Swapping side chains on a minibinder against a bacterial transferase

The target is a bacterial transferase, or possibly one domain of it. The site combines a short helix, rich in hydrophobic and basic side chains, with neighbouring loops.

Target sequence: MAMQLSDLPFMGRFFTWIAGLPVGSFRSRRVLARIKTYISPKAQIGCPNLHLGPNCFIDDFVTIWGTDGSVILGKRVHLYRGTIIEAAQGGKVIIGENTHVQPGCNLNGYVSEVRIGRKVMVSAGCAFTPYQHNLDDLSQPMSDQPLISKGDIVVEDDVWLGMGVKVMDGVRIGRAAVVGANAVVTKDIPPYSIAVGVPARVIGKRGATQ

Starting binder, 66 residues: SIREVVKEILKDDDEATEDDIDFLTELANFAKKLYNITGDVTPDEAKDLMIKFYEKNAGSIFVDTD

Modelled complex:
Amino acid sequence: MAMQLSDLPFMGRFFTWIAGLPVGSFRSRRVLARIKTYISPKAQIGCPNLHLGPNCFIDDFVTIWGTDGSVILGKRVHLYRGTIIEAAQGGKVIIGENTHVQPGCNLNGYVSEVRIGRKVMVSAGCAFTPYQHNLDDLSQPMSDQPLISKGDIVVEDDVWLGMGVKVMDGVRIGRAAVVGANAVVTKDIPPYSIAVGVPARVIGKRGATQ
Amino acid sequence: SIREVVKEILKDDDEATEDDIDFLTELANFAKKLYNITGDVTPDEAKDLMIKFYEKNAGSIFVDTD
């Protein structure tokens, strides 16, 4: 006689005891995303120009908002709890395959592009601002003036951004670089470099031997 | 075996772990039993079973991204 699981939503612990699997758990959702894209019912998706690659994981309270901008997620992109992605004023957010964006990040694709490569580790609380307010025109409040930009933000493949890193407009972070927690990146970081501080400065390179 | 089918599903996923394979294997075996499926299943059939079971019982939303 087959058991009817639709009659036992909170009795899922019964079959998880047999299988050892907690159905509905965070772990189960992450693992199942490996076979089909998962979007939490608690996520807020309001972006007309959204493209999702296969097998993405979109966690609780993630917001993907946009108007005339675009958001493009590659294969197996993971957006964790509370991350906000916005794309407006012709801007874009592009995230490459196998990149993990930890909780509470803010990717603001206004005016310009935020491009994050493949296999990037974006630790919790990182923020990306590819635009600025005009500081030179004193004749009107800054909020009444158009946004400007020094250019796109580009994070190359295999980069590790520590918790709370802030990346400013026009910055390129080279392949396989590491940026220390709470750093503010205002200038390009060369490939394979280790950079820390406010403003971030290169203090070493990966792969150095003693 | 179902484990071999799960390995085939995940063959191109270099981040998948043995624990992930174990989880999906147990889920697929349970879903087969619940739906009275006694024969072999293809990788696509196993995916469909696991997702169908999970959506019905956990309220999750899985989407096609073609």

The binder has three helices and a tail. Helices 2 and 3 cover target V31, L32 and I35, an acidic loop after helix 1 faces target R34, R76 and K119, and the tail runs along target residues 36 to 39. All structures and effects here come from computational prediction, not measurement, and real binding may differ.

1. Swapped into the starting design, A58S/I61K is predicted to boost binding greatly. Binder S58 rests against target V23, which alanine only grazed. In the tail, K61 gives up isoleucine's backbone hydrogen bond with target I39 and its packing on P41. Elsewhere, binder F23 reaches target I18 and binder Y54 bonds to the backbone of target R29, so a better seating of the helices may outweigh the losses. The pair becomes the current lead.

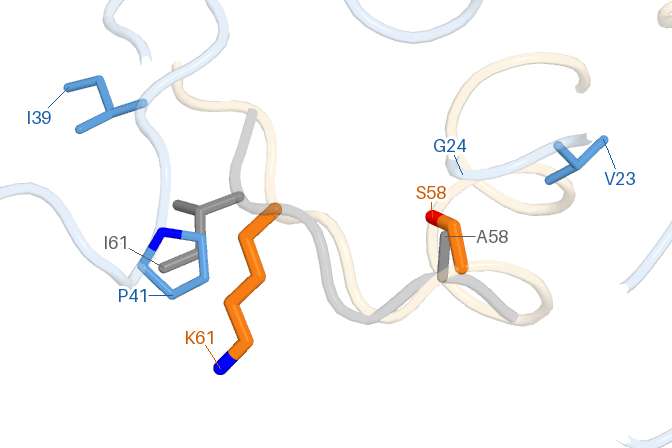
A58S and I61K near target V23, G24, I39 and P41, with old side chains gray, new ones orange and target residues blue. Dashes in these pictures mark polar contacts in a single prediction; the description keeps to bonds found in a majority of the models.

2. The predicted effect of L10Y/D14R on affinity is strongly detrimental. The binder no longer has a reliable placement, so its new contacts are unknown. Binder L10 lay against target R34, and D14 formed a salt bridge with target K119. Arginine would put like charges together there, though the bulkier tyrosine may also hurt.

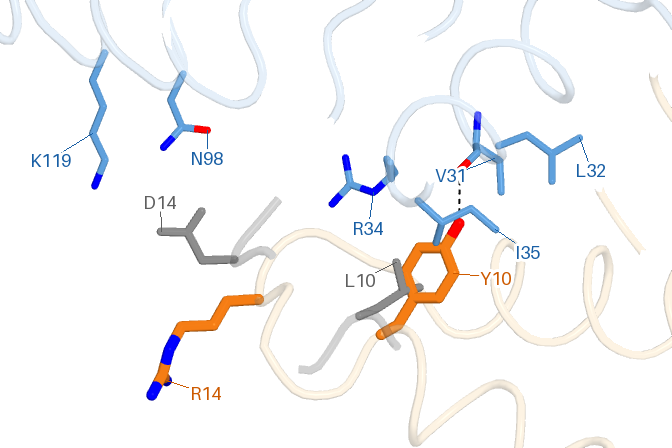
L10Y and D14R with target R34, I35, N98 and K119.

3. For L24Y/Y54K, predicted affinity is severely compromised, and the docking is again uncertain. Binder L24 sat on target V31 and L32, while Y54 lay across V23, G24, S28, R29 and L32. Tyrosine may crowd the first spot, and lysine replaces a broad ring with a charge beside target R29. Both swaps are dropped.

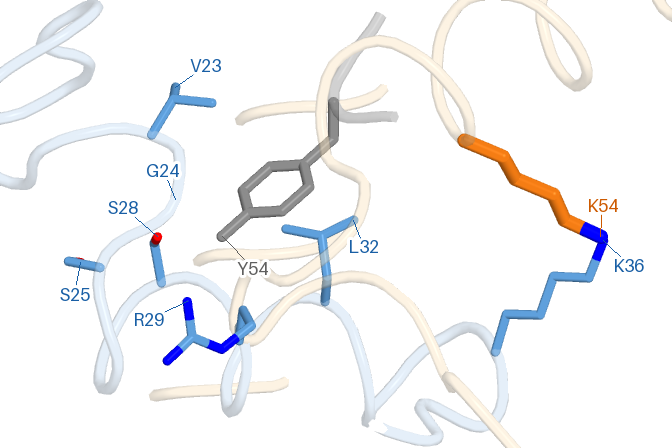
Y54K, with the variant laid onto the earlier pose, near target V23, S28, R29 and L32.

4. D14L/L27N likely makes a much poorer binder than the current lead, going by the prediction. Binder L14 cannot keep the salt bridge to target K119. Binder N27 loses leucine's hold on target I18 and L32 and merely brushes L21, as might be expected of a short polar group on a greasy surface. Either loss could explain the drop.

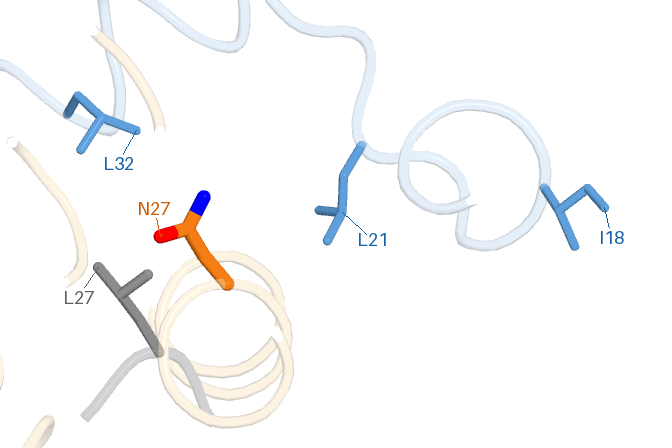
L27N with target I18, L21 and L32.

5. Once E15W/V63D is introduced, the modelled interaction weakens sharply. Binder W15 spreads over target N98, H100 and M121 and bonds to the N98 backbone, but loses glutamate's hydrogen bond to H100. Binder D63 keeps the backbone pairing with target T37 but loses valine's contact with I39. The larger footprint at 15 apparently cannot make up for these losses.

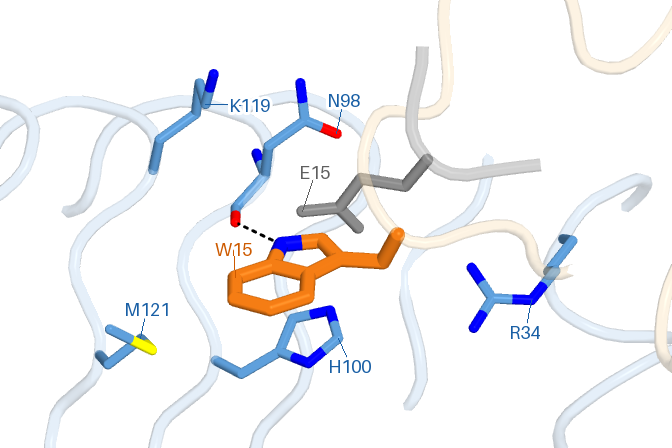
E15W with target N98, H100 and M121.

6. With D22N/S60L, the binder is expected to grip the target better. Binder S60 hardly reached target R29 and Y38, whereas leucine nestles against both, and P41 too. An aromatic ring, a proline and an arginine's carbon stem all suit a nonpolar partner. Binder position 22 goes from grazing target A19 to no lasting contact, so S60L is the likelier source of the gain, although it is not tested alone. Both swaps join the lead.

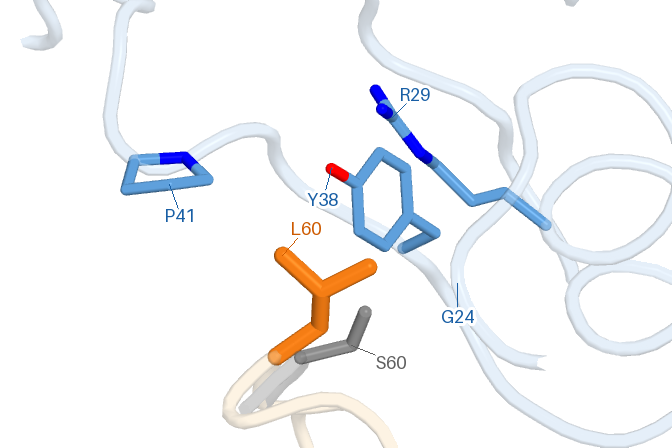
S60L, with the old binder laid onto the new pose, near target R29, Y38 and P41.

7. Swapped into the current lead, E15F/L49D is predicted to impair binding. Binder F15 touches target N98 and bonds to R34 through its backbone, but like tryptophan it gives up the hydrogen bond to H100. Binder position 49 stays off the target, although aspartate could destabilize helix 3. The lead stays.

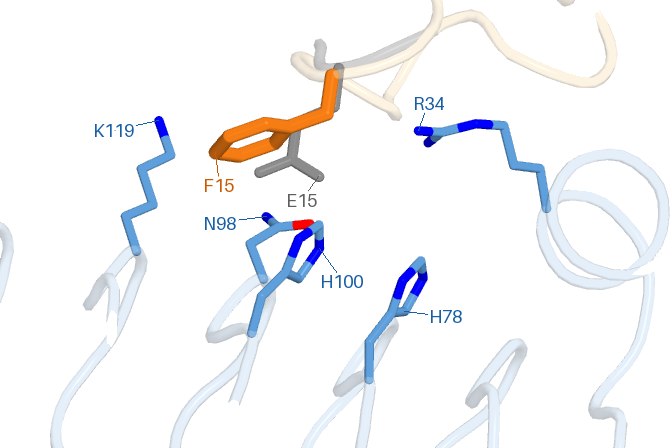
E15F with target R34, N98 and H100.

8. The computed effect of E26A/N57L on affinity is beneficial. Binder A26 drops glutamate's hydrogen bond to the target A19 backbone and only skims I18 and A19. Binder L57 trades asparagine's contacts with target M11 and T16 for nonpolar packing on V23. Contacts alone do not explain the gain well, but both new residues favor helices and cost less to remove from water. Both are carried forward.

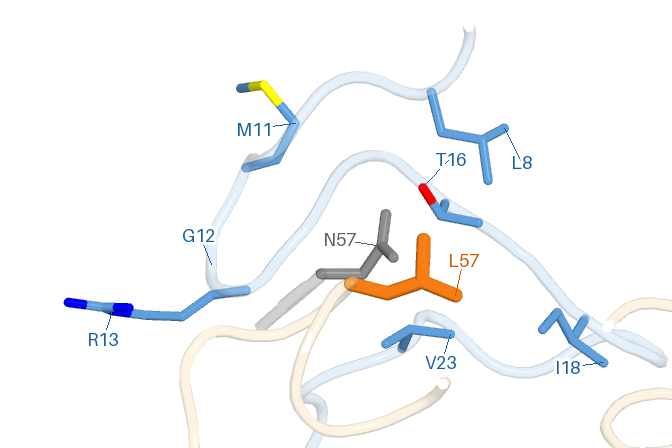
N57L with target M11, T16 and V23.

9. For L34A/D66N, predicted affinity is essentially unaltered. Shortening binder L34 removes its contact with target L8, and the terminal residue only brushes target L52 as either aspartate or asparagine. Both positions look peripheral, and the lead is unchanged.

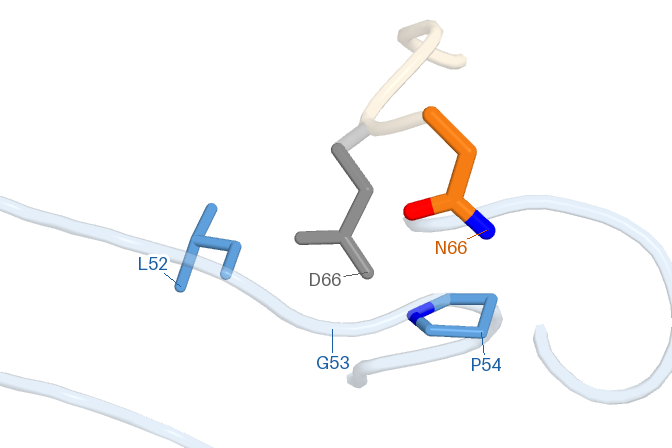
D66N with target L52, G53 and P54.

10. L27M/S58V is predicted to make a far poorer binder than the current lead. Binder M27 contacts target F15 instead of I18 and L32. Binder V58 presses on target V23 and G24, and nearby binder Y54 loses its bond to the target R29 backbone. Methionine may fit less well than leucine, or the branched valine may disturb the end of helix 3.

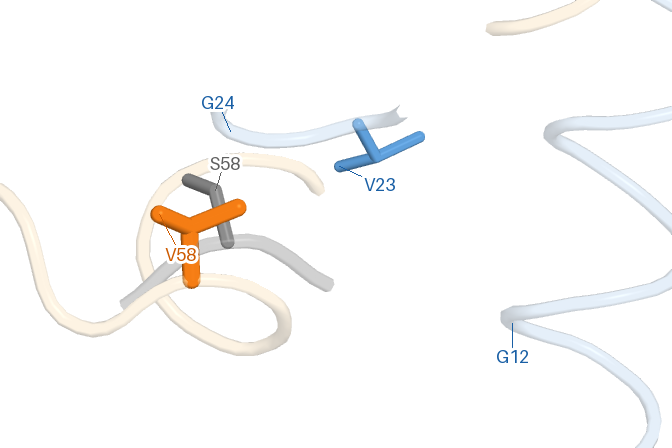
S58V with target G12, V23 and G24.

11. Once Y35V/Y54M is introduced, the predicted interaction weakens greatly. Binder M54 keeps only target L32, losing tyrosine's packing on V23, S28 and R29 and its hydrogen bonds. A flexible chain seems a poor substitute for the ring. Binder position 35 has no lasting target contact either way, though it could affect the fold.

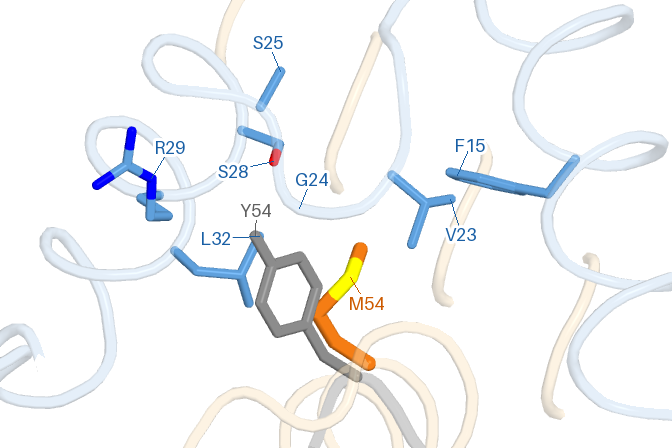
Y54M with target V23, S28, R29 and L32.

12. With L10M/Y54L, the binder is expected to grip the target far worse, and no trustworthy pose emerges. Binder L10 had rested on target R34, and Y54 had spanned V23 to L32. Leucine, like lysine and methionine, lacks the flat ring at 54, which may be the common problem, but each came with a second swap.

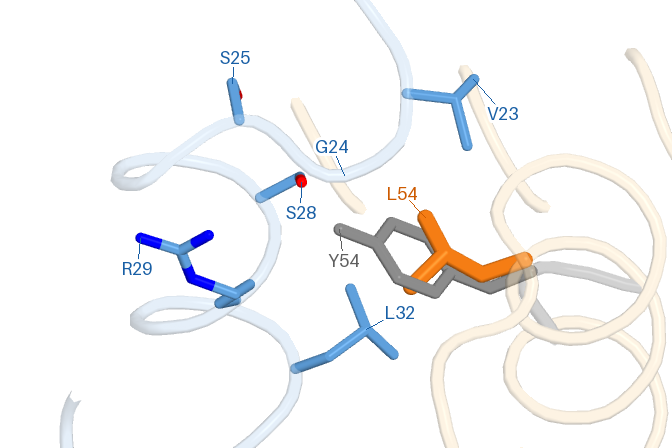
Y54L with target V23, S28, R29 and L32.

13. Swapped into the current lead, M50L/L57N impairs predicted binding. Binder L50 touches target I35 as methionine did, while the restored N57 only grazes target L5 and V23. Binder L24 and L27 also lose target I35 and L32, respectively. This supports leucine at 57, though M50L may share the blame.

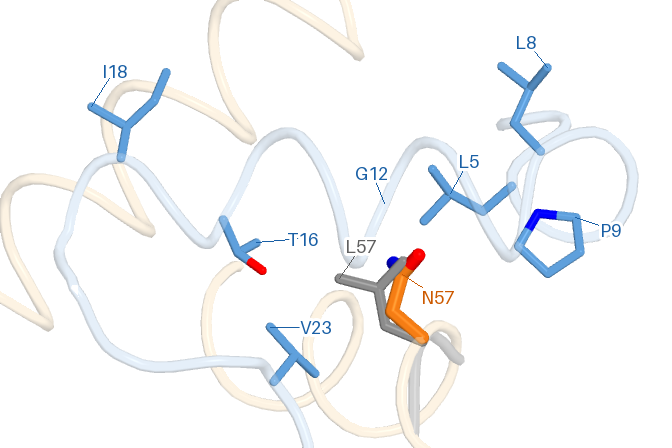
L57N with target L5, I18 and V23.

14. For Y54F/T65V, no real effect on affinity is expected. Binder F54 loses the hydrogen bonds to target G24, S28 and R29 but covers the same surface. Binder V65 likewise gives up bonds to target T37 and G53 while packing on T37, L52 and P54. Shape seems to matter more than the hydroxyl at both positions, unless the swaps offset each other. The lead keeps Y54 and T65.

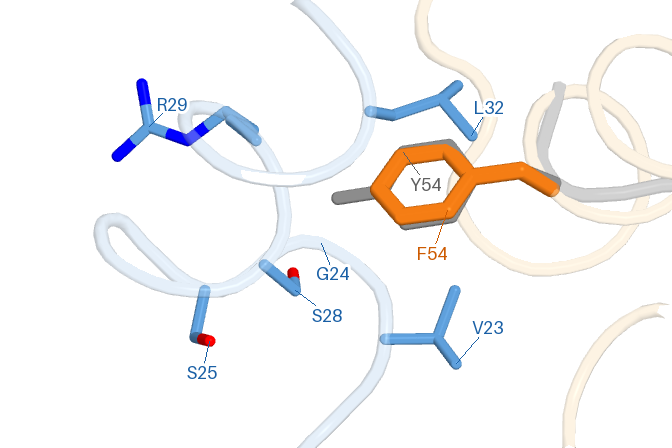
Y54F with target V23, G24, S28, R29 and L32.

15. For L10W/D13L, predicted affinity is badly compromised. Binder W10 adds target V31 to its contact with R34. Binder L13 still touches target R34 and R76 but cannot form aspartate's salt bridge to R34, and neighbouring D14 loses its bridge to target K119. Extra nonpolar contact seems a poor trade for charge pairing here.

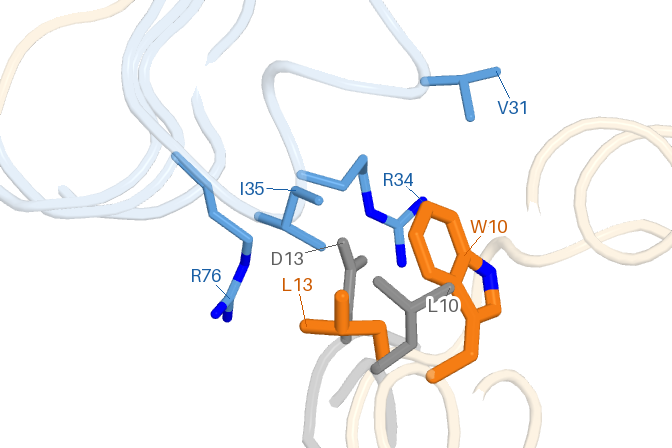
L10W and D13L with target V31, R34, I35 and R76.

16. A26D/Y54F likely makes a poorer binder than the current lead, according to the prediction. Binder D26 gains a hydrogen bond and packing with target W17, while F54 keeps V23, S28 and L32 without tyrosine's hydrogen bonds. Since Y54F was tolerated in variant 14, suspicion falls on the aspartate, a weak helix former that brings charge near a hydrophobic patch.

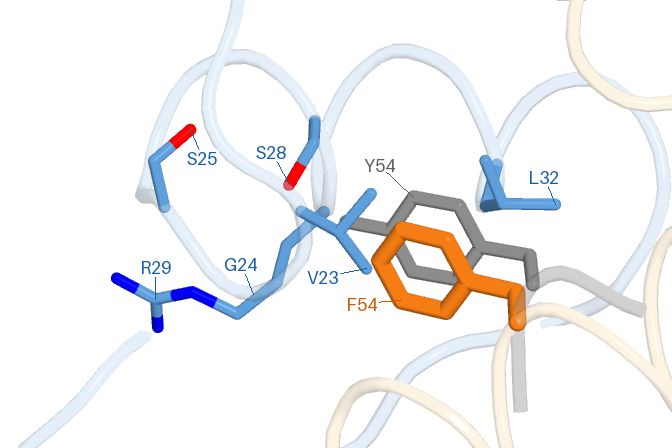
Y54F with target V23, S28, R29 and L32.

The best design overall is variant 8, which carries D22N/E26A/N57L/A58S/S60L/I61K. It is predicted to bind far better than the start, with a confidently modelled interface.

Final binder: SIREVVKEILKDDDEATEDDINFLTALANFAKKLYNITGDVTPDEAKDLMIKFYEKLSGLKFVDTD

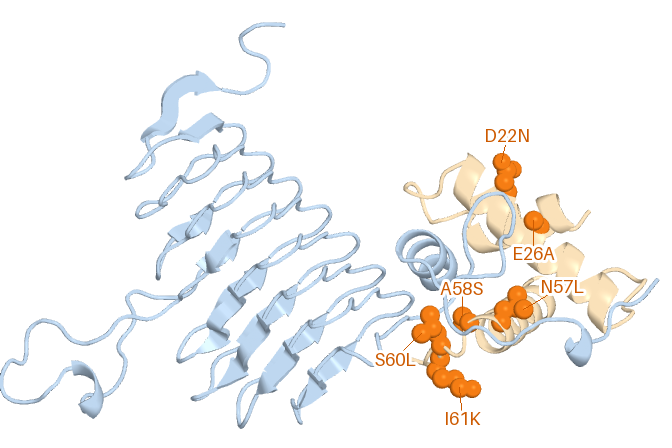
The final complex, with the target pale blue, the binder pale orange and side chains that differ from the start as orange spheres.

The predictions favor a hydrophobic centre with an acidic edge, though paired swaps make each positional preference an inference. Binder F23, L24 and L27 cover target I18, V31 and L32, while M50 and I51 cover target I35. Binder position 54 wants an aromatic ring across target V23, S28, R29 and L32. Leucines suit binder position 57, against target V23, and position 60, against target R29, Y38 and P41. In the tail, binder V63 pairs its backbone with target T37 and sets a nonpolar side chain on I39.

At the edge, the predictions favor keeping binder D13 and D20 opposite target R34, D14 opposite K119 and E15 at H100, with L10 alongside. They argue against replacing the loop's acids with hydrophobic or basic residues, removing the ring at 54, changing L27 even to methionine, or putting acids at 26 or 63. Binder positions 34, 65 and 66 look more forgiving.